Scientist: The target is a bacterial beta-hydroxyacyl-ACP dehydratase, with the sequence MRWFLIDKFIEIQKGKYAKAIRNITLGEDHLHDHFPTFPVMPNSLIIESLAQTAGILAGYSEDFEQNVILSKITKAVFHRMARPGDQLLLEARIVDLRDEGAWLDASATVDGEMLAEASLMFVHWRGELPSGRPLSNFVFNEEFVSFFWANLAPPSIKEKKNSPSAR

The starting design is a 79-residue minibinder: GPPVVIEFDMDIDIEQDPDTGEPRLVIKIKSKAKKLDPETVEEFIQLARVAVSQNNVDVPDAEINVNGVKYFLDLAKPR

The two are predicted to dock like this:
Amino acid sequence: MRWFLIDKFIEIQKGKYAKAIRNITLGEDHLHDHFPTFPVMPNSLIIESLAQTAGILAGYSEDFEQNVILSKITKAVFHRMARPGDQLLLEARIVDLRDEGAWLDASATVDGEMLAEASLMFVHWRGELPSGRPLSNFVFNEEFVSFFWANLAPPSIKEKKNSPSAR
Amino acid sequence: GPPVVIEFDMDIDIEQDPDTGEPRLVIKIKSKAKKLDPETVEEFIQLARVAVSQNNVDVPDAEINVNGVKYFLDLAKPR
């Protein structure tokens, strides 16, 4: 099971952008591994929250019908540390959406101040792995899609999901 | 404090292990830094874990190449 490092989307627009939030609490075990008396969110987990925001936007832009693979990270900038009590505003914007994949810029802010930035590329993956392995390892499998609609999706798109043409 | 800028180019690929035939992640990181201290290498390895977790690919290990120096991350073995 993958760790979700996003609490919910507040906006998500196919082919364009997404906004999500992540709340950091003292109860998170990983905060205590680096500095037991001074808990901070590791920079890699901030990037992981951005990658999940961007990857879900890329997948939602294709109706979750295509898996995506994170194929490049071309920039990461860290301005501040994230701490317990912070709410991350996670933003992703599609820079270029192609048949093969998507380029996105992503950022995290706390109280309007920049925390982190990243530039990410995802590729669409169809068919078998290069080694001929089965397709069972989908990013947007049935379990994920159900979880997204139940827990992550903003109200604005839940109304569209409940239309008679959707399951 | 001033921002910590980590400029790099990370490419993520799945290759077949030539000895075992099993798939593995091959992550190539290029940094403009002239010298990479152990702390910086550890940060790149932690960023490579992002690629592992987000790709949801059933692979037993990852090869990480940082400026031509190889590292291995065993993803399948219990601790």

Where do they meet?

Colleague: The binder's first strand pairs with a target strand running from about Leu70 to Phe78, while its first helix lies against target helix residues Ser44, Ile47, Glu48 and Gln52. The complexes are models, and every binding outcome is predicted from them rather than measured.

Scientist: Binder Glu22, in the second strand, just grazes target Arg133. What does p.Glu22Val do?

Colleague: The mutant scores level with the start and is set aside. Valine finds no lasting contact, so the acid probably contributed little.

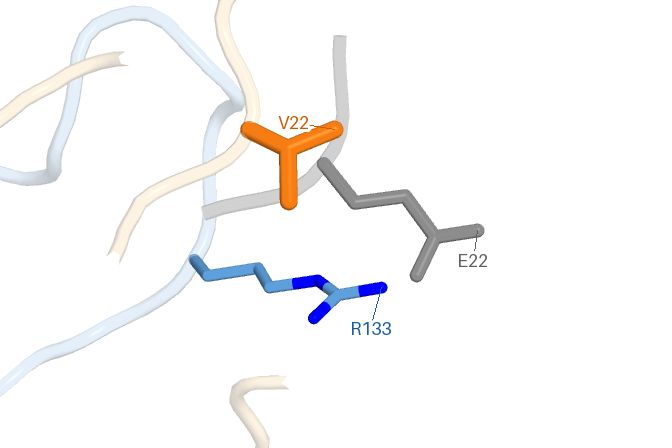
The p.Glu22Val substitution near target Arg133, with the old side chain gray, the new one orange and target residues blue. Dashes in these pictures mark polar contacts in a single prediction; the text follows the consensus of the predictions, so the two can differ.

Scientist: What about p.Leu47Ile+p.Ser53Arg in the helix? Binder Leu47 rests against target Ile47, and Ser53 hydrogen-bonds to target Arg2 and Glu48.

Colleague: The pair is predicted to strengthen binding and becomes the working design. The isoleucine meets target Ser44, while Arg53 forms a salt bridge with target Glu48 and a backbone hydrogen bond to Asn137. The strand pairing also shifts, placing binder Ile6 opposite target Phe78 and binder Phe8 opposite Ala76. Charge pairing plausibly helps, but neither substitution is tested alone.

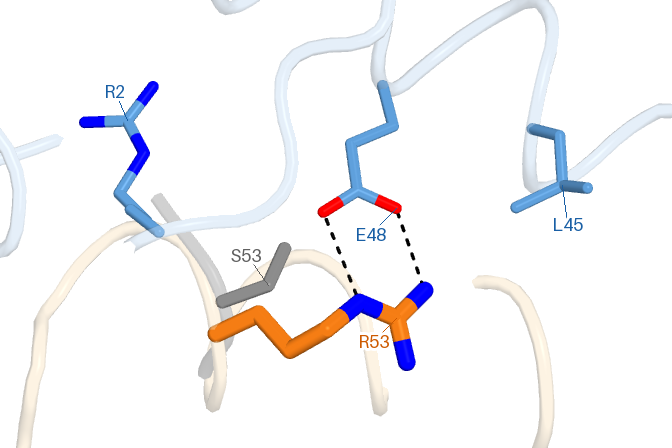
The p.Ser53Arg substitution with target Arg2, Leu45 and Glu48.

Scientist: Binder Pro3, in the opening loop, brushes target His79. How does p.Pro3Tyr fare?

Colleague: Predicted binding is essentially unchanged, so proline stays. Tyrosine leans against His79, but binder Gln54 and Asn55 lose backbone bonds to target Asn137 and Ser136, perhaps offsetting that.

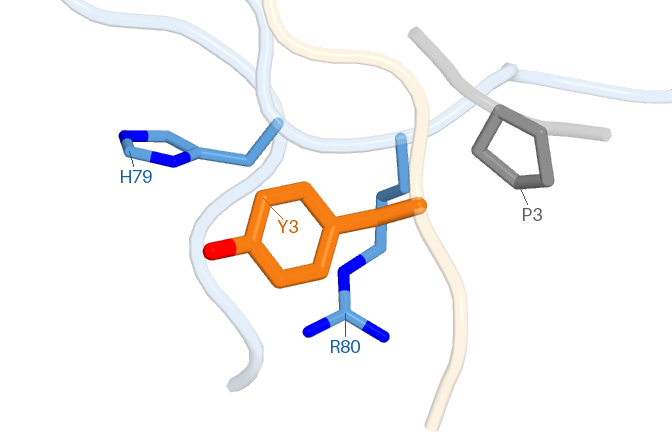
The p.Pro3Tyr substitution with target His79 and Arg80.

Scientist: And p.Ile6Val? Binder Ile6 pairs with target Phe78 through the backbone.

Colleague: It scores about the same and is not kept. Valine preserves that hydrogen bond, which does not need isoleucine's extra carbon.

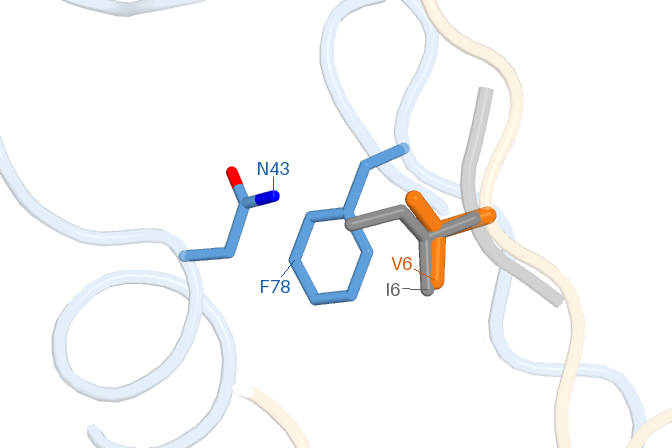
The p.Ile6Val substitution with target Asn43 and Phe78.

Scientist: Consider p.Phe8Trp+p.Ile12Thr in the first strand. Binder Phe8 touches target Ala76 and Phe78, and Ile12 touches Leu70 and Ser71. Their backbones bond to Ala76 and Ser71, respectively.

Colleague: This mutant is predicted to weaken binding and is dropped. Trp8 meets target Ile73 and Ala76, leaves Phe78 and moves its backbone bond to Lys75. Thr12 hydrogen-bonds to Leu70 and Ser71 but loses the nonpolar contact. Either the larger ring or the more polar threonine could be responsible.

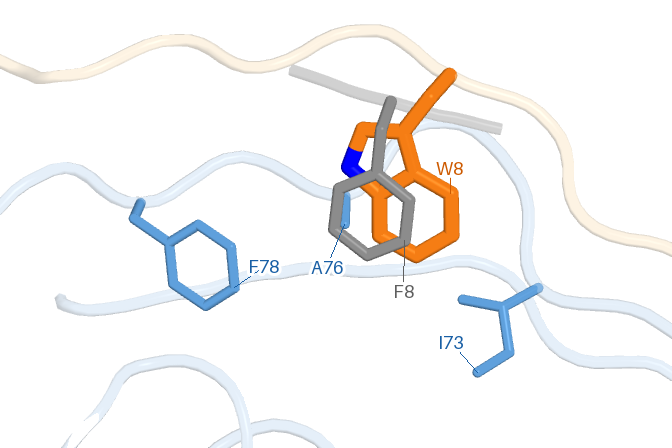
The p.Phe8Trp substitution with target Ile73, Ala76 and Phe78.

Scientist: With those same contacts in play, what does p.Phe8Trp+p.Ile12Leu give?

Colleague: It also scores below the working design. Trp8 touches target Ile73, Ala76 and Phe78 without its backbone bond, and Leu12 keeps Ser71 but loses Leu70. Both tryptophan mutants lose the bond between binder Ile6 and target Phe78, suggesting that the bulk disturbs strand pairing, although position 12 changes in both.

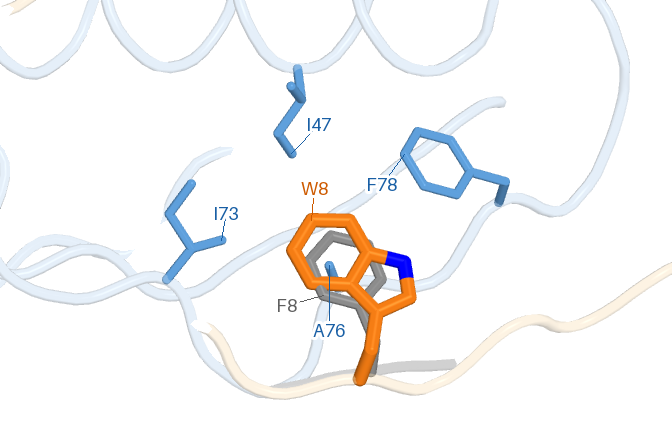
The p.Phe8Trp substitution with target Ile47, Ile73, Ala76 and Phe78.

Scientist: Binder Ile14 lies against target Leu135, and binder Ile47 against Ser44. What happens with p.Ile14Val+p.Ile47Pro?

Colleague: It is predicted to destabilize the complex severely and is discarded. The binder cannot be placed reliably, so there are no new contacts to interpret. Proline lacks the amide hydrogen a helix needs and is the likelier cause, though shortening Ile14 may contribute.

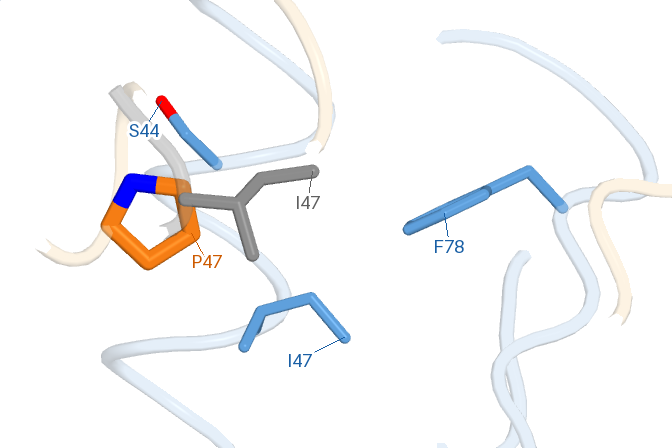
The p.Ile47Pro substitution with target Ser44, Ile47 and Phe78.

Scientist: How about p.Asn56Gln? Binder Asn56 sits just past the helix, against target Ser136.

Colleague: Predicted binding holds steady, and asparagine stays. The longer amide only skims target Arg2 and the Pro134 to Asn137 loop, apparently finding no firm partner.

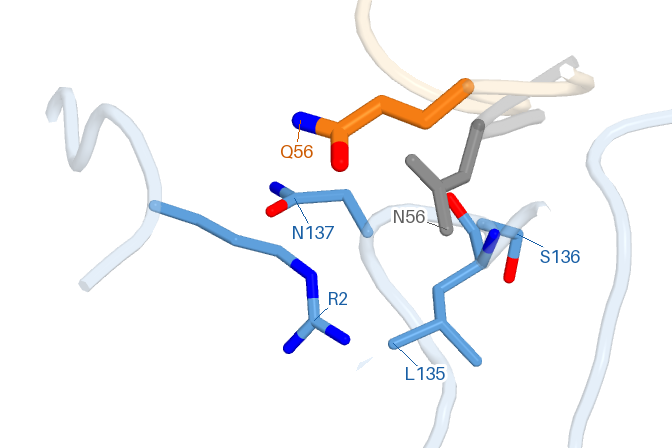
The p.Asn56Gln substitution with target Arg2, Leu135, Ser136 and Asn137.

Scientist: What if p.Ile47Tyr replaces the binder isoleucine touching target Ser44?

Colleague: The mutant scores on a par with the working design, which stands. Tyrosine hydrogen-bonds to target Asn43 and touches Ser44 and Phe78. There seems to be room for a ring, but the added contacts bring no predicted benefit.

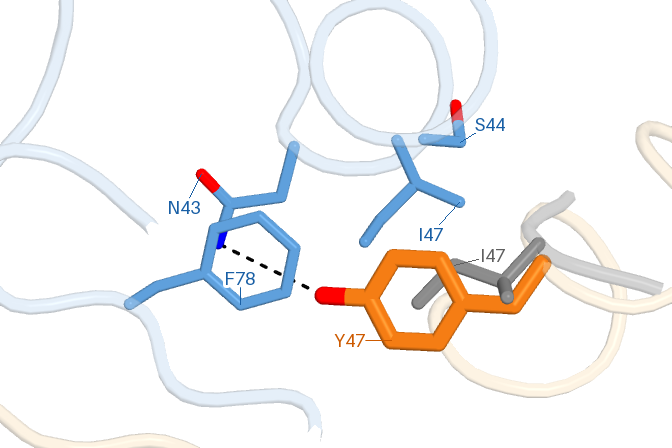
The p.Ile47Tyr substitution with target Asn43, Ser44, Ile47 and Phe78.

Scientist: And p.Phe8Tyr, where the binder's ring meets target Ala76 and Phe78?

Colleague: That is predicted to diminish binding, so phenylalanine remains. Tyrosine touches Ala76 and makes backbone bonds to it and Lys75, but loses Phe78. Its hydroxyl probably suits this nonpolar patch poorly.

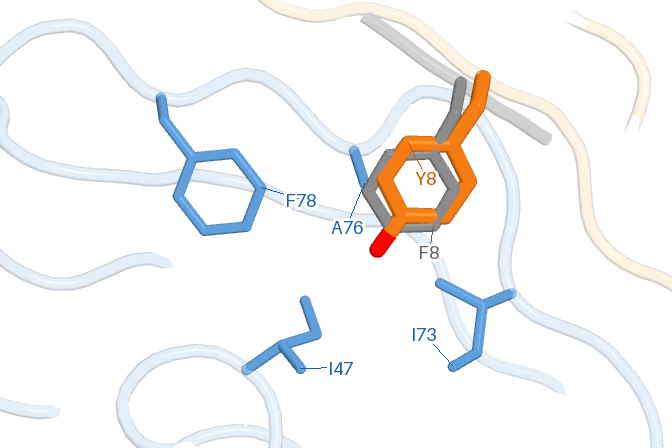
The p.Phe8Tyr substitution with target Ile47, Ile73, Ala76 and Phe78.

Scientist: Take p.Ile12Ala+p.Asn55Asp. Binder Ile12 contacts target Leu70 and Ser71, while Asn55, in the helix, touches Leu70 and hydrogen-bonds to its backbone and that of Ser136.

Colleague: The combination is predicted to weaken binding and is rejected. Ala12 retains only the backbone bond to target Ser71. Asp55 meets Ile69 and still bonds to Leu70, but loses Ser136. Reduced nonpolar cover or a charge beside hydrophobic residues could each explain it.

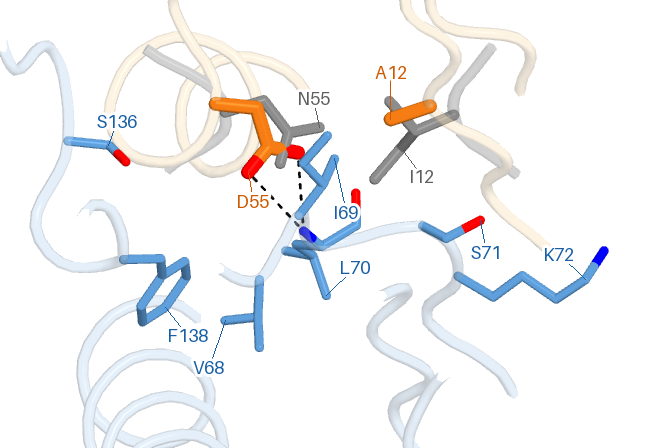
The p.Ile12Ala+p.Asn55Asp substitutions with target residues including Ile69, Leu70, Ser71 and Ser136.

Scientist: Binder Pro3 only brushes target His79, as helix residue Gln46 does Ser44. What comes of p.Pro3Met+p.Gln46Met?

Colleague: There is no appreciable change in predicted binding, and neither is retained. Met3 grazes target Phe78 to Arg80, and Met46 grazes Pro42 and Ser44. Both seem too peripheral to bury much surface.

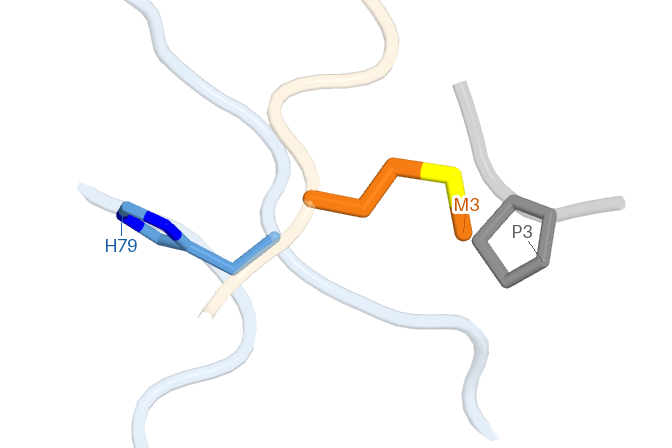
The p.Pro3Met substitution near target His79, with the old binder laid onto the new pose.

Scientist: What about p.Val5Met+p.Asp9Val? Binder Val5 lightly touches target Val77 and Phe78, while Asp9 contacts Thr74 and hydrogen-bonds to the Lys75 backbone.

Colleague: It scores below the working design and is left behind. Met5 settles against target Val77, and Val9 keeps Thr74 but loses the Lys75 bond. Valine's side chain cannot hydrogen-bond, which may be the cost, though methionine could share the blame.

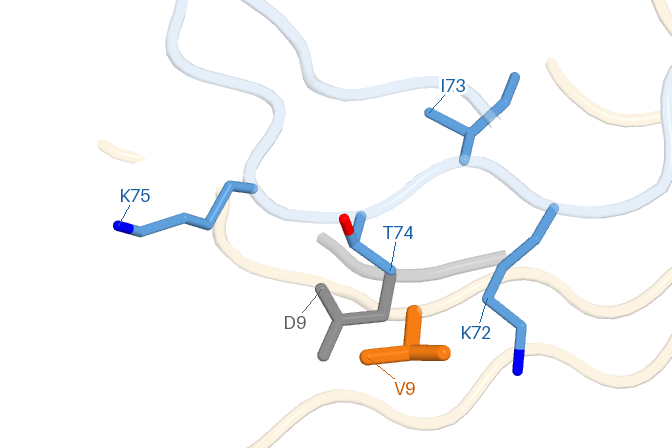
The p.Asp9Val substitution with target Lys72, Ile73, Thr74 and Lys75.

Scientist: Then p.Gly1Tyr+p.Asp9Tyr? Binder Gly1 has no regular partner, and Asp9 has those Thr74 and Lys75 contacts.

Colleague: The pair is predicted to destabilize the complex, so it goes no further. Tyr1 reaches target Phe35 and Met81, while Tyr9 touches Thr74 and hydrogen-bonds to Lys72. However, the Lys75 bond disappears, as does the backbone pairing of binder Ile6 and Phe8. Aspartate may help align the strand, but neither of its replacements is tested alone.

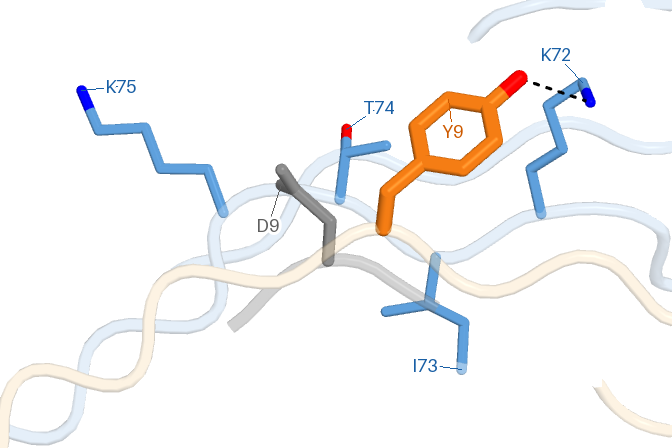
The p.Asp9Tyr substitution with target Lys72, Ile73, Thr74 and Lys75.

Scientist: What does p.Ile6Leu do where binder Ile6 bonds to the target Phe78 backbone?

Colleague: It is predicted to boost binding and joins the working design. Leucine keeps that bond and adds contact with target Asn43 and Phe78. Binder Pro2 and Pro3 also engage His79, and Val4 meets Val77. Branching farther from the backbone may let leucine reach surface that isoleucine and valine miss.

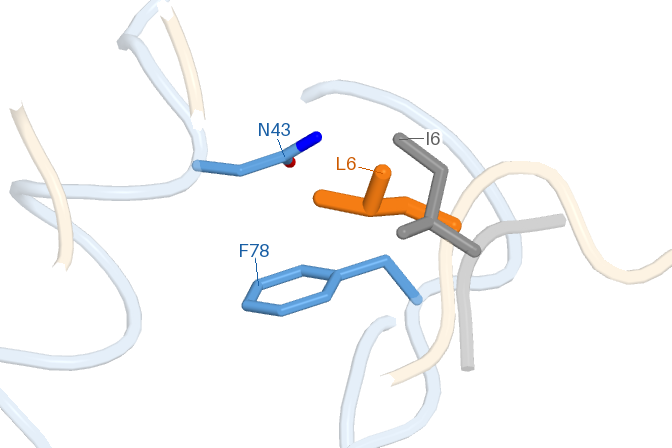
The p.Ile6Leu substitution with target Asn43 and Phe78.

Scientist: Binder Phe8 now nestles among target Ile47, Ile73, Ala76 and Phe78. How does p.Phe8Leu compare?

Colleague: It scores below the working design, so Phe8 stays. Leucine makes backbone bonds to target Lys75 and Ala76, but its side chain reaches only Ala76, and the new contacts of binder residues 2 to 4 vanish. It is probably too small to span the patch.

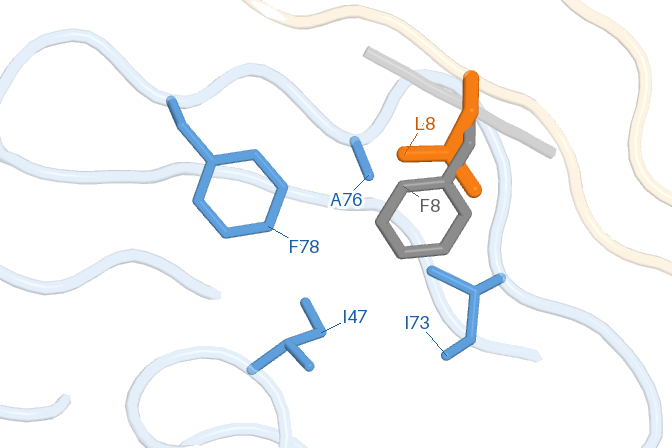
The p.Phe8Leu substitution with target Ile47, Ile73, Ala76 and Phe78.

Scientist: And p.Gln16Glu? Binder Gln16, in the first strand, has no consistent target contact.

Colleague: This substitution is predicted to strengthen binding and is carried forward. Glutamate rests against target Leu129 and hydrogen-bonds to both the backbone and side chain of Ser131. Binder Ile14 also gains Trp125. A carboxylate accepts hydrogen bonds more strongly than an amide, which may secure this target loop.

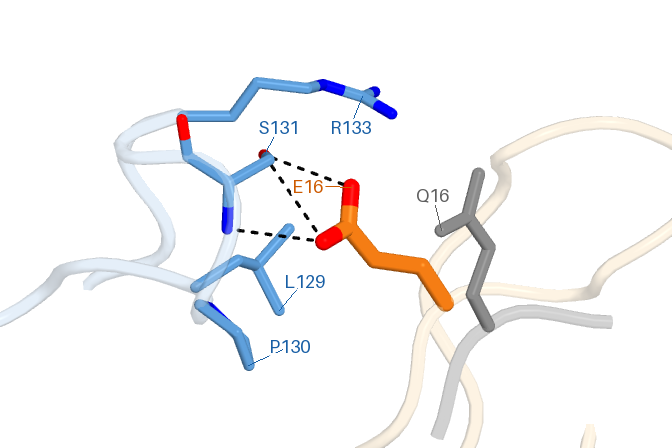
The p.Gln16Glu substitution with target Leu129, Pro130, Ser131 and Arg133.

Scientist: Which design is best overall?

Colleague: The one carrying p.Ile6Leu+p.Gln16Glu+p.Leu47Ile+p.Ser53Arg. It scores far above the start, with a confidently modeled interface, and its sequence is GPPVVLEFDMDIDIEEDPDTGEPRLVIKIKSKAKKLDPETVEEFIQIARVAVRQNNVDVPDAEINVNGVKYFLDLAKPR

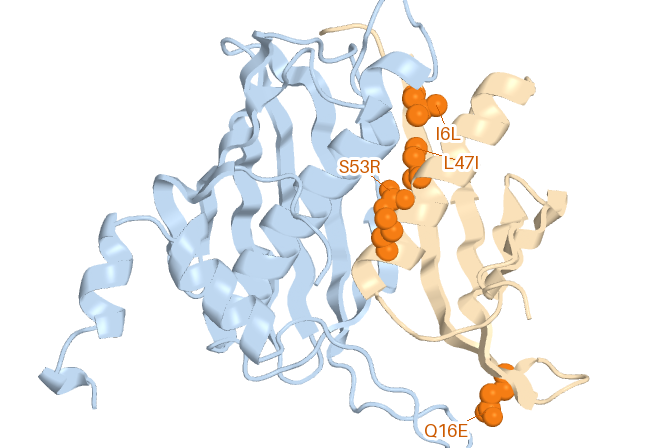
The final complex, with the target pale blue, the binder pale orange and side chains that differ from the start as orange spheres.

Scientist: What does this target want from a binder?

Colleague: The predictions favor a strand paired with target Ser71 to Phe78, with nonpolar side chains at alternating positions. That means leucine at binder position 6, phenylalanine at 8, methionine at 10 against target Ile73, and isoleucine at 12 and 14, although those last three are never varied alone. Acidic residues complete the strand: Asp9 bonds to target Lys75, Asp11 pairs with Lys72, and Glu16 holds Ser131.

On the binder helix, the favored design has nonpolar Ile47 and Val50 over target Ser44 and Ile47, Arg53 and Gln54 engaging Glu48, and Asn55 bonding to the Leu70 backbone.

The predictions argue against tyrosine or leucine at binder position 8. From paired substitutions, they more tentatively disfavor tryptophan there, proline within the helix, and replacing Asp9, Ile12 or Asn55. The changes tried at positions 3, 22, 46 and 56 offer no predicted gain, and an extra contact is not necessarily an improvement, especially if the strands lose their pairing.